Scientist: The target is a bacterial secondary thiamine-phosphate synthase enzyme: MIGGNHVDNYLHVLEVRTAGREQFVDITPGIIEFLAQSGVQEGVCLVYVPHTTAGVTINEGADPSVVDDILMQLDKLVPWSNGYRHTEGNSAAHIKSLLTGAEKTVPVTGGKLTLGTWQKIFFCEFDGPRRRKVIIKVLAGI

The starting antibody Fv, numbered sequentially along its heavy (H:) and light (L:) chains, is: VH: EVQLVESGGGLVQPGGSLRLSCAASGFFSLFFDMHWVRQAPGKGLEWVASIDWLTGKIYYADSVKGRFTISADTSKNTAYLQMNSLRAEDTAVYYCARLDWDNGRTYWGQGTLVTVSS VL: DIQMTQSPSSLSASVGDRVTITCRASQSIGNELAWYQQKPGKAPKLLIYSAYRLQSGVPSRFSGSRSGTDFTLTISSLQPEDFATYYCQQDGTDPWTFGQGTKVEIK

Colleague: All structures and outcomes here are computed predictions, with no measurements behind them.

Scientist: The first candidate is L:G30->F, at a CDR-L1 glycine that grazes target P129. What happens?

Colleague: The modelled interaction gets weaker. The phenylalanine rests against target R17, which also pairs with L:E32, but H:D33 loses its salt bridge to target R131. Glycine may allow a loop shape that a side chain disturbs.

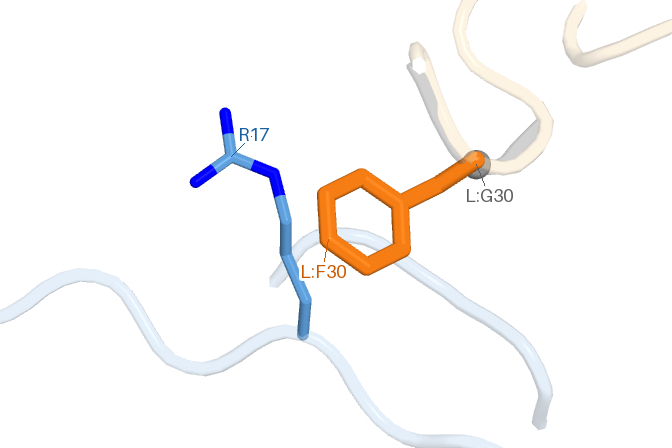
L:G30->F beside target R17, with the old binder overlaid on the new pose, the old residue gray, the new orange and the target blue. Throughout, dashed lines are the polar contacts of just the one model drawn; the text follows the consensus of the predictions, so the two can differ.

Scientist: In CDR-L3, L:T93 hydrogen-bonds to target R17. What about L:T93->S?

Colleague: Predicted binding is about level, so threonine stays. Serine only brushes target R17 and R131. The backbone hydrogen bond to target R131 passes from L:G92 to L:D91, suggesting that the loop adjusts to compensate.

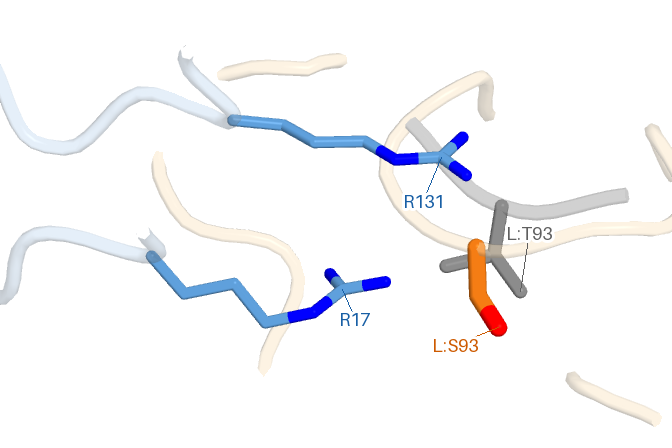
L:T93->S with target R17 and R131.

Scientist: Next are H:D102->Y and L:G92->Y together. The CDR-H3 aspartate lies against target H51 and T52, hydrogen-bonding to T52 and, through its backbone, R130. The glycine's backbone bonds to target R17 and R131.

Colleague: That is a predicted loss. H:Y102 still bonds to target T52 but gives up that residue's backbone, along with H51 and R130. L:Y92 leans on target R17, keeping that bond but losing the one to R131. The thinner hydrogen-bond network may be responsible, though neither mutation can be singled out.

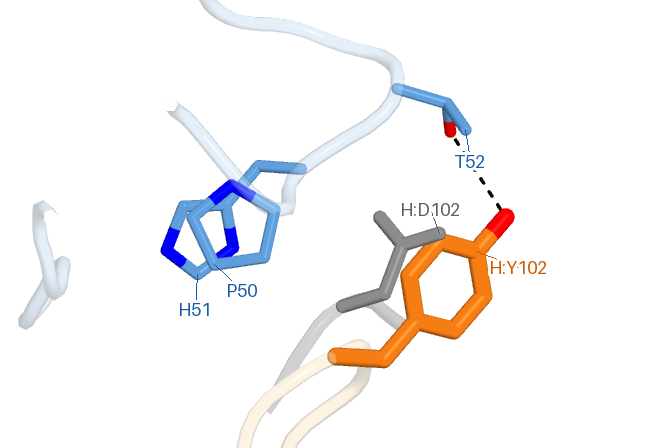
H:D102->Y with target P50, H51 and T52.

Scientist: And L:G92->W alone, at that same glycine bonded to target R17 and R131?

Colleague: The modelled interaction gets stronger, and this becomes the baseline. Tryptophan preserves the backbone bonds and settles against target R17, R130 and R131. A broad aromatic ring suits arginine's flat charged group and long carbon stem, so the added packing probably explains the gain.

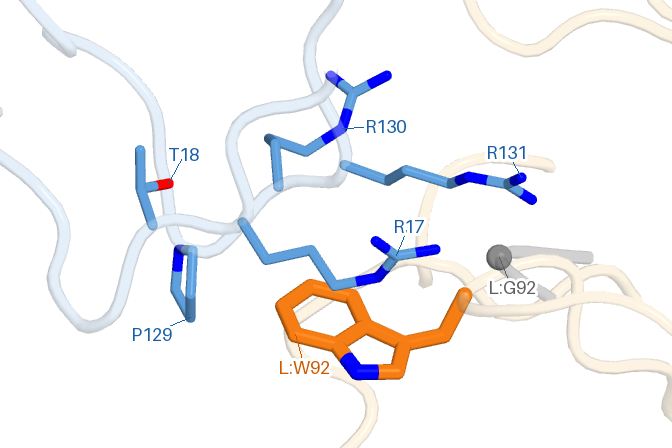
L:G92->W among target R17, T18, P129, R130 and R131.

Scientist: In CDR-H2, H:G56 skims target I2, G4 and H6. How does H:G56->L fare?

Colleague: It makes no real difference to the prediction and is not kept. Leucine only grazes target G4 and N5, while H:I58 loses its contact with target G3. The extra hydrophobic surface apparently finds nowhere to bury itself.

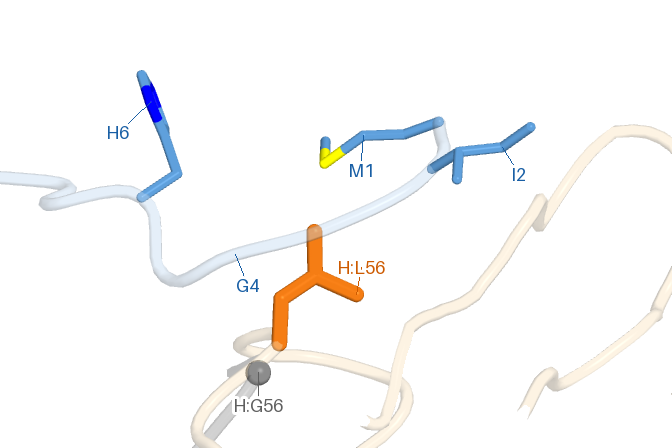
H:G56->L near target M1, I2, G4 and H6.

Scientist: What does L:G30->S do, where the glycine lightly touches target P129?

Colleague: It brings a large predicted loss. Serine hardly engages target P129 or R130, and the backbone-to-backbone bond between L:N31 and target P129 disappears, as does the packing of L:W92 on target R130. With both a small and a large replacement faring poorly, this loop probably depends on glycine's backbone freedom.

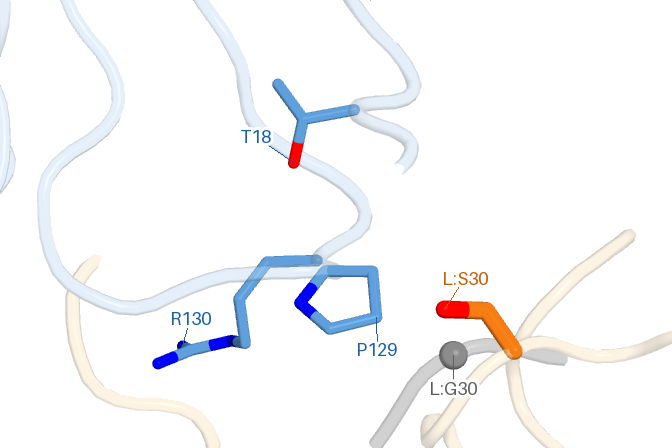
L:G30->S with target T18, P129 and R130.

Scientist: Another candidate pairs H:G56->T with H:I58->Q. The glycine skims target I2, G4 and H6, and the isoleucine rests on target G3 and G4.

Colleague: The modelled interaction holds steady, and the baseline stands. Threonine brushes target H6, and glutamine has no lasting contact. The isoleucine's packing against the target's N-terminal stretch therefore seems to contribute little.

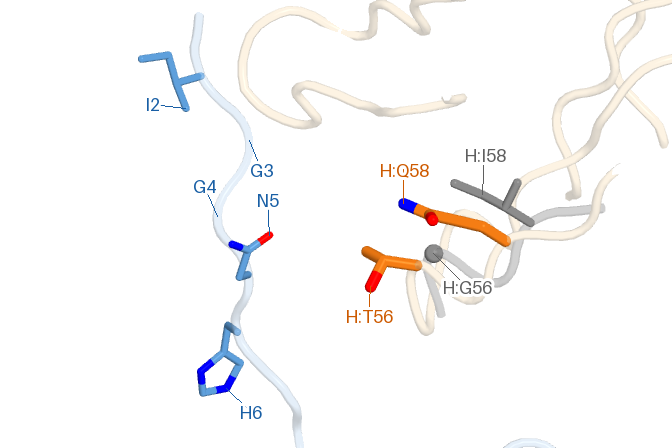
H:G56->T and H:I58->Q along target I2 through H6.

Scientist: H:F31, in CDR-H1, sits against target P50 and I135. What comes of H:F31->L?

Colleague: Neither a predicted gain nor a loss, so it is not adopted. Leucine reaches the same residues, which suggests that this nonpolar patch has no particular need for an aromatic ring.

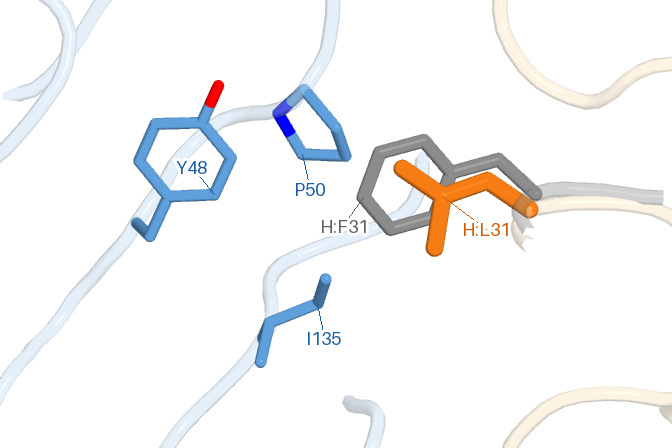
H:F31->L with target Y48, P50 and I135.

Scientist: Framework residue L:Y49 hydrogen-bonds to target E88. What about L:Y49->F?

Colleague: Expected binding is much the same, and tyrosine remains. Without the hydroxyl, the ring only grazes target E88. That bond may be worth little because water can serve the glutamate similarly well.

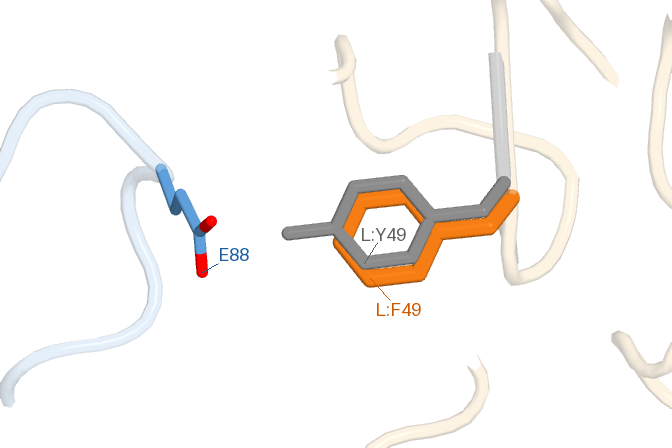
L:Y49->F beside target E88.

Scientist: Now take H:F31->Y with L:E32->W. The phenylalanine contacts target P50 and I135. The glutamate lies along target R130 and R131, with a salt bridge to the former and a hydrogen bond to the latter's backbone.

Colleague: The modelled interaction gets much weaker. Tyrosine keeps the old contacts and adds target Y48. Tryptophan still lies along both arginines but makes neither the salt bridge nor the hydrogen bond. Removing an acidic hydrogen-bond acceptor from this positive patch is a plausible cause, although the pair hides each mutation's share.

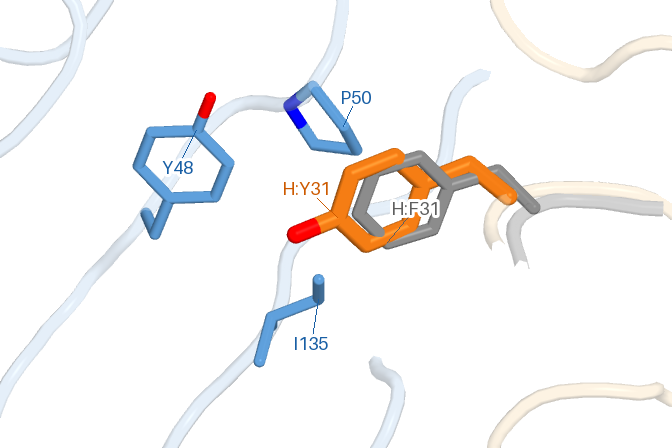
H:F31->Y with target Y48, P50 and I135.

Scientist: How about H:T55->Q plus H:G56->V? The threonine rests on target V13, and the glycine brushes target I2, G4 and H6.

Colleague: The prediction hardly moves, so neither is carried forward. Glutamine contacts target H12 and V13 and bonds to the V13 backbone, while valine skims target H6. The new bond may only repay the cost of ordering a flexible side chain.

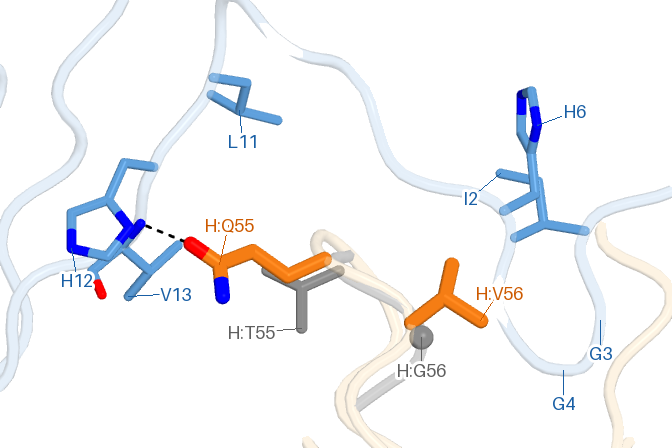
H:T55->Q and H:G56->V near target H6, L11, H12 and V13.

Scientist: Consider H:D52->G with L:W92->V. The aspartate forms a salt bridge with target K133. The tryptophan covers target R17, R130 and R131, with backbone bonds to R17 and R131.

Colleague: The predicted loss is large. Glycine makes no stable contact, and valine retains some packing but loses target R130 and the bond to R17. The salt bridge from L:D94 to target R131 goes too. Lost charge pairing, reduced coverage of the arginines, or both could account for it.

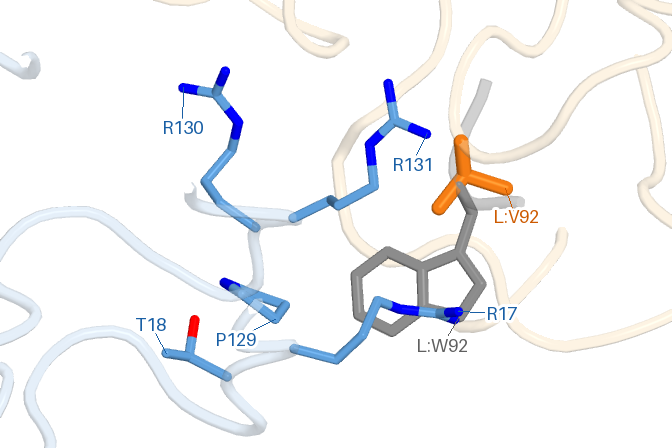
L:W92->V among target R17, T18, P129, R130 and R131.

Scientist: And H:T55->N, at the threonine touching target V13?

Colleague: Modelled binding is essentially unchanged, and the baseline stays. Asparagine still touches target V13, as H:L54 now does. This position seems to accept several polar side chains about equally.

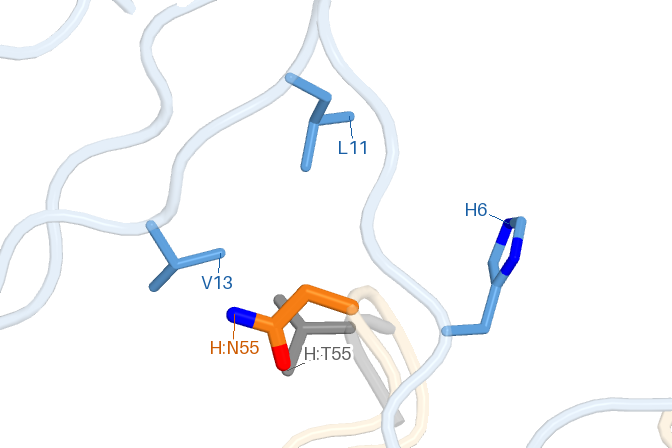
H:T55->N with target H6, L11 and V13.

Scientist: What happens with H:F31->P and L:E32->D? The phenylalanine meets target P50 and I135, while the glutamate pairs with target R130 and bonds to the R131 backbone.

Colleague: They give a predicted gain, and both enter the baseline. Proline has no steady contact. Aspartate keeps the packing on target R130 and the bond to the R131 backbone, but not the salt bridge. Those local changes don't explain the gain. Elsewhere, H:W101 gains backbone bonds to target H51 and R130, and L:R53 is no longer close to the like-charged target R130. The neighbouring loops may be seated better, but neither mutation can take the credit alone.

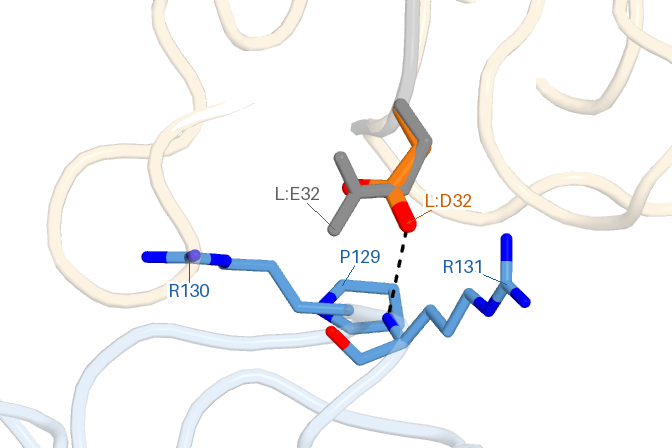
L:E32->D with target P129, R130 and R131.

Scientist: What about H:D33->Y with H:D102->H? H:D33 now forms a salt bridge with target K133, and H:D102 contacts target H51 and hydrogen-bonds to T52 and R130.

Colleague: The modelled interaction weakens, so both are dropped. Tyrosine lies against target K133 without pairing charges. Histidine touches target P50 and makes a backbone bond to H51, but loses T52 and R130. H:W101 also loses its backbone bonds. Either aspartate, or both, may be supporting this polar network.

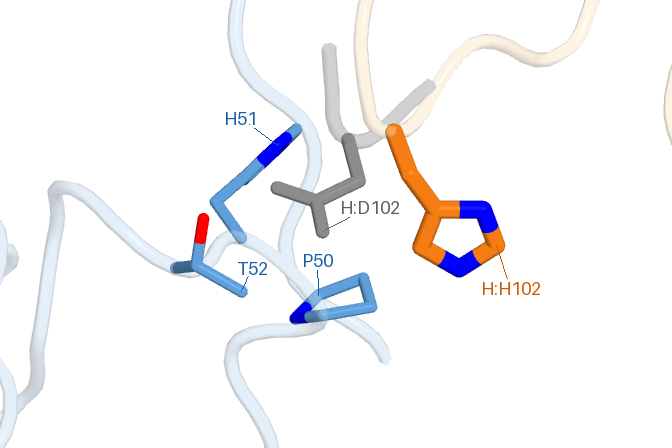
H:D102->H with target P50, H51 and T52.

Scientist: Which design comes out best overall?

Colleague: The one carrying L:G92->W, H:F31->P and L:E32->D, a large predicted gain over the start with a confidently modelled interface: VH: EVQLVESGGGLVQPGGSLRLSCAASGFFSLPFDMHWVRQAPGKGLEWVASIDWLTGKIYYADSVKGRFTISADTSKNTAYLQMNSLRAEDTAVYYCARLDWDNGRTYWGQGTLVTVSS VL: DIQMTQSPSSLSASVGDRVTITCRASQSIGNDLAWYQQKPGKAPKLLIYSAYRLQSGVPSRFSGSRSGTDFTLTISSLQPEDFATYYCQQDWTDPWTFGQGTKVEIK

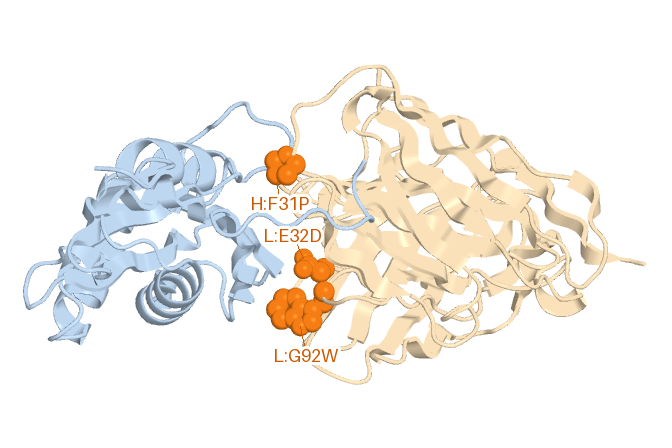
The whole final complex, with the target pale blue, the binder pale orange and the side chains that differ from the start as orange spheres.

Scientist: So what does this target want from a binder?

Colleague: The predictions favor aromatic and acidic residues around target R17, R130 and R131. Tryptophan at L:92 has the clearest support, since it gives a gain by itself. L:D94 pairs with target R131 and L:D32 bonds to its backbone, though the benefit of L:D32 is seen only alongside H:P31. Glycine is preferred at L:30, beside the backbone bond from L:N31 to target P129.

On the heavy chain, the models favor retaining H:W101 and H:D102 against target H51, T52 and R130, and acidic residues near target K133, although that rests on contacts and paired mutations. H:55, H:56, H:58 and L:49 tolerate the replacements tried without a predicted gain.

The predictions argue against a side chain at L:30 and, less directly, against shrinking L:W92, removing the H:D52 side chain or trading interface acids for bulky rings. Added bulk looks most useful where it leaves the existing backbone hydrogen bonds in place.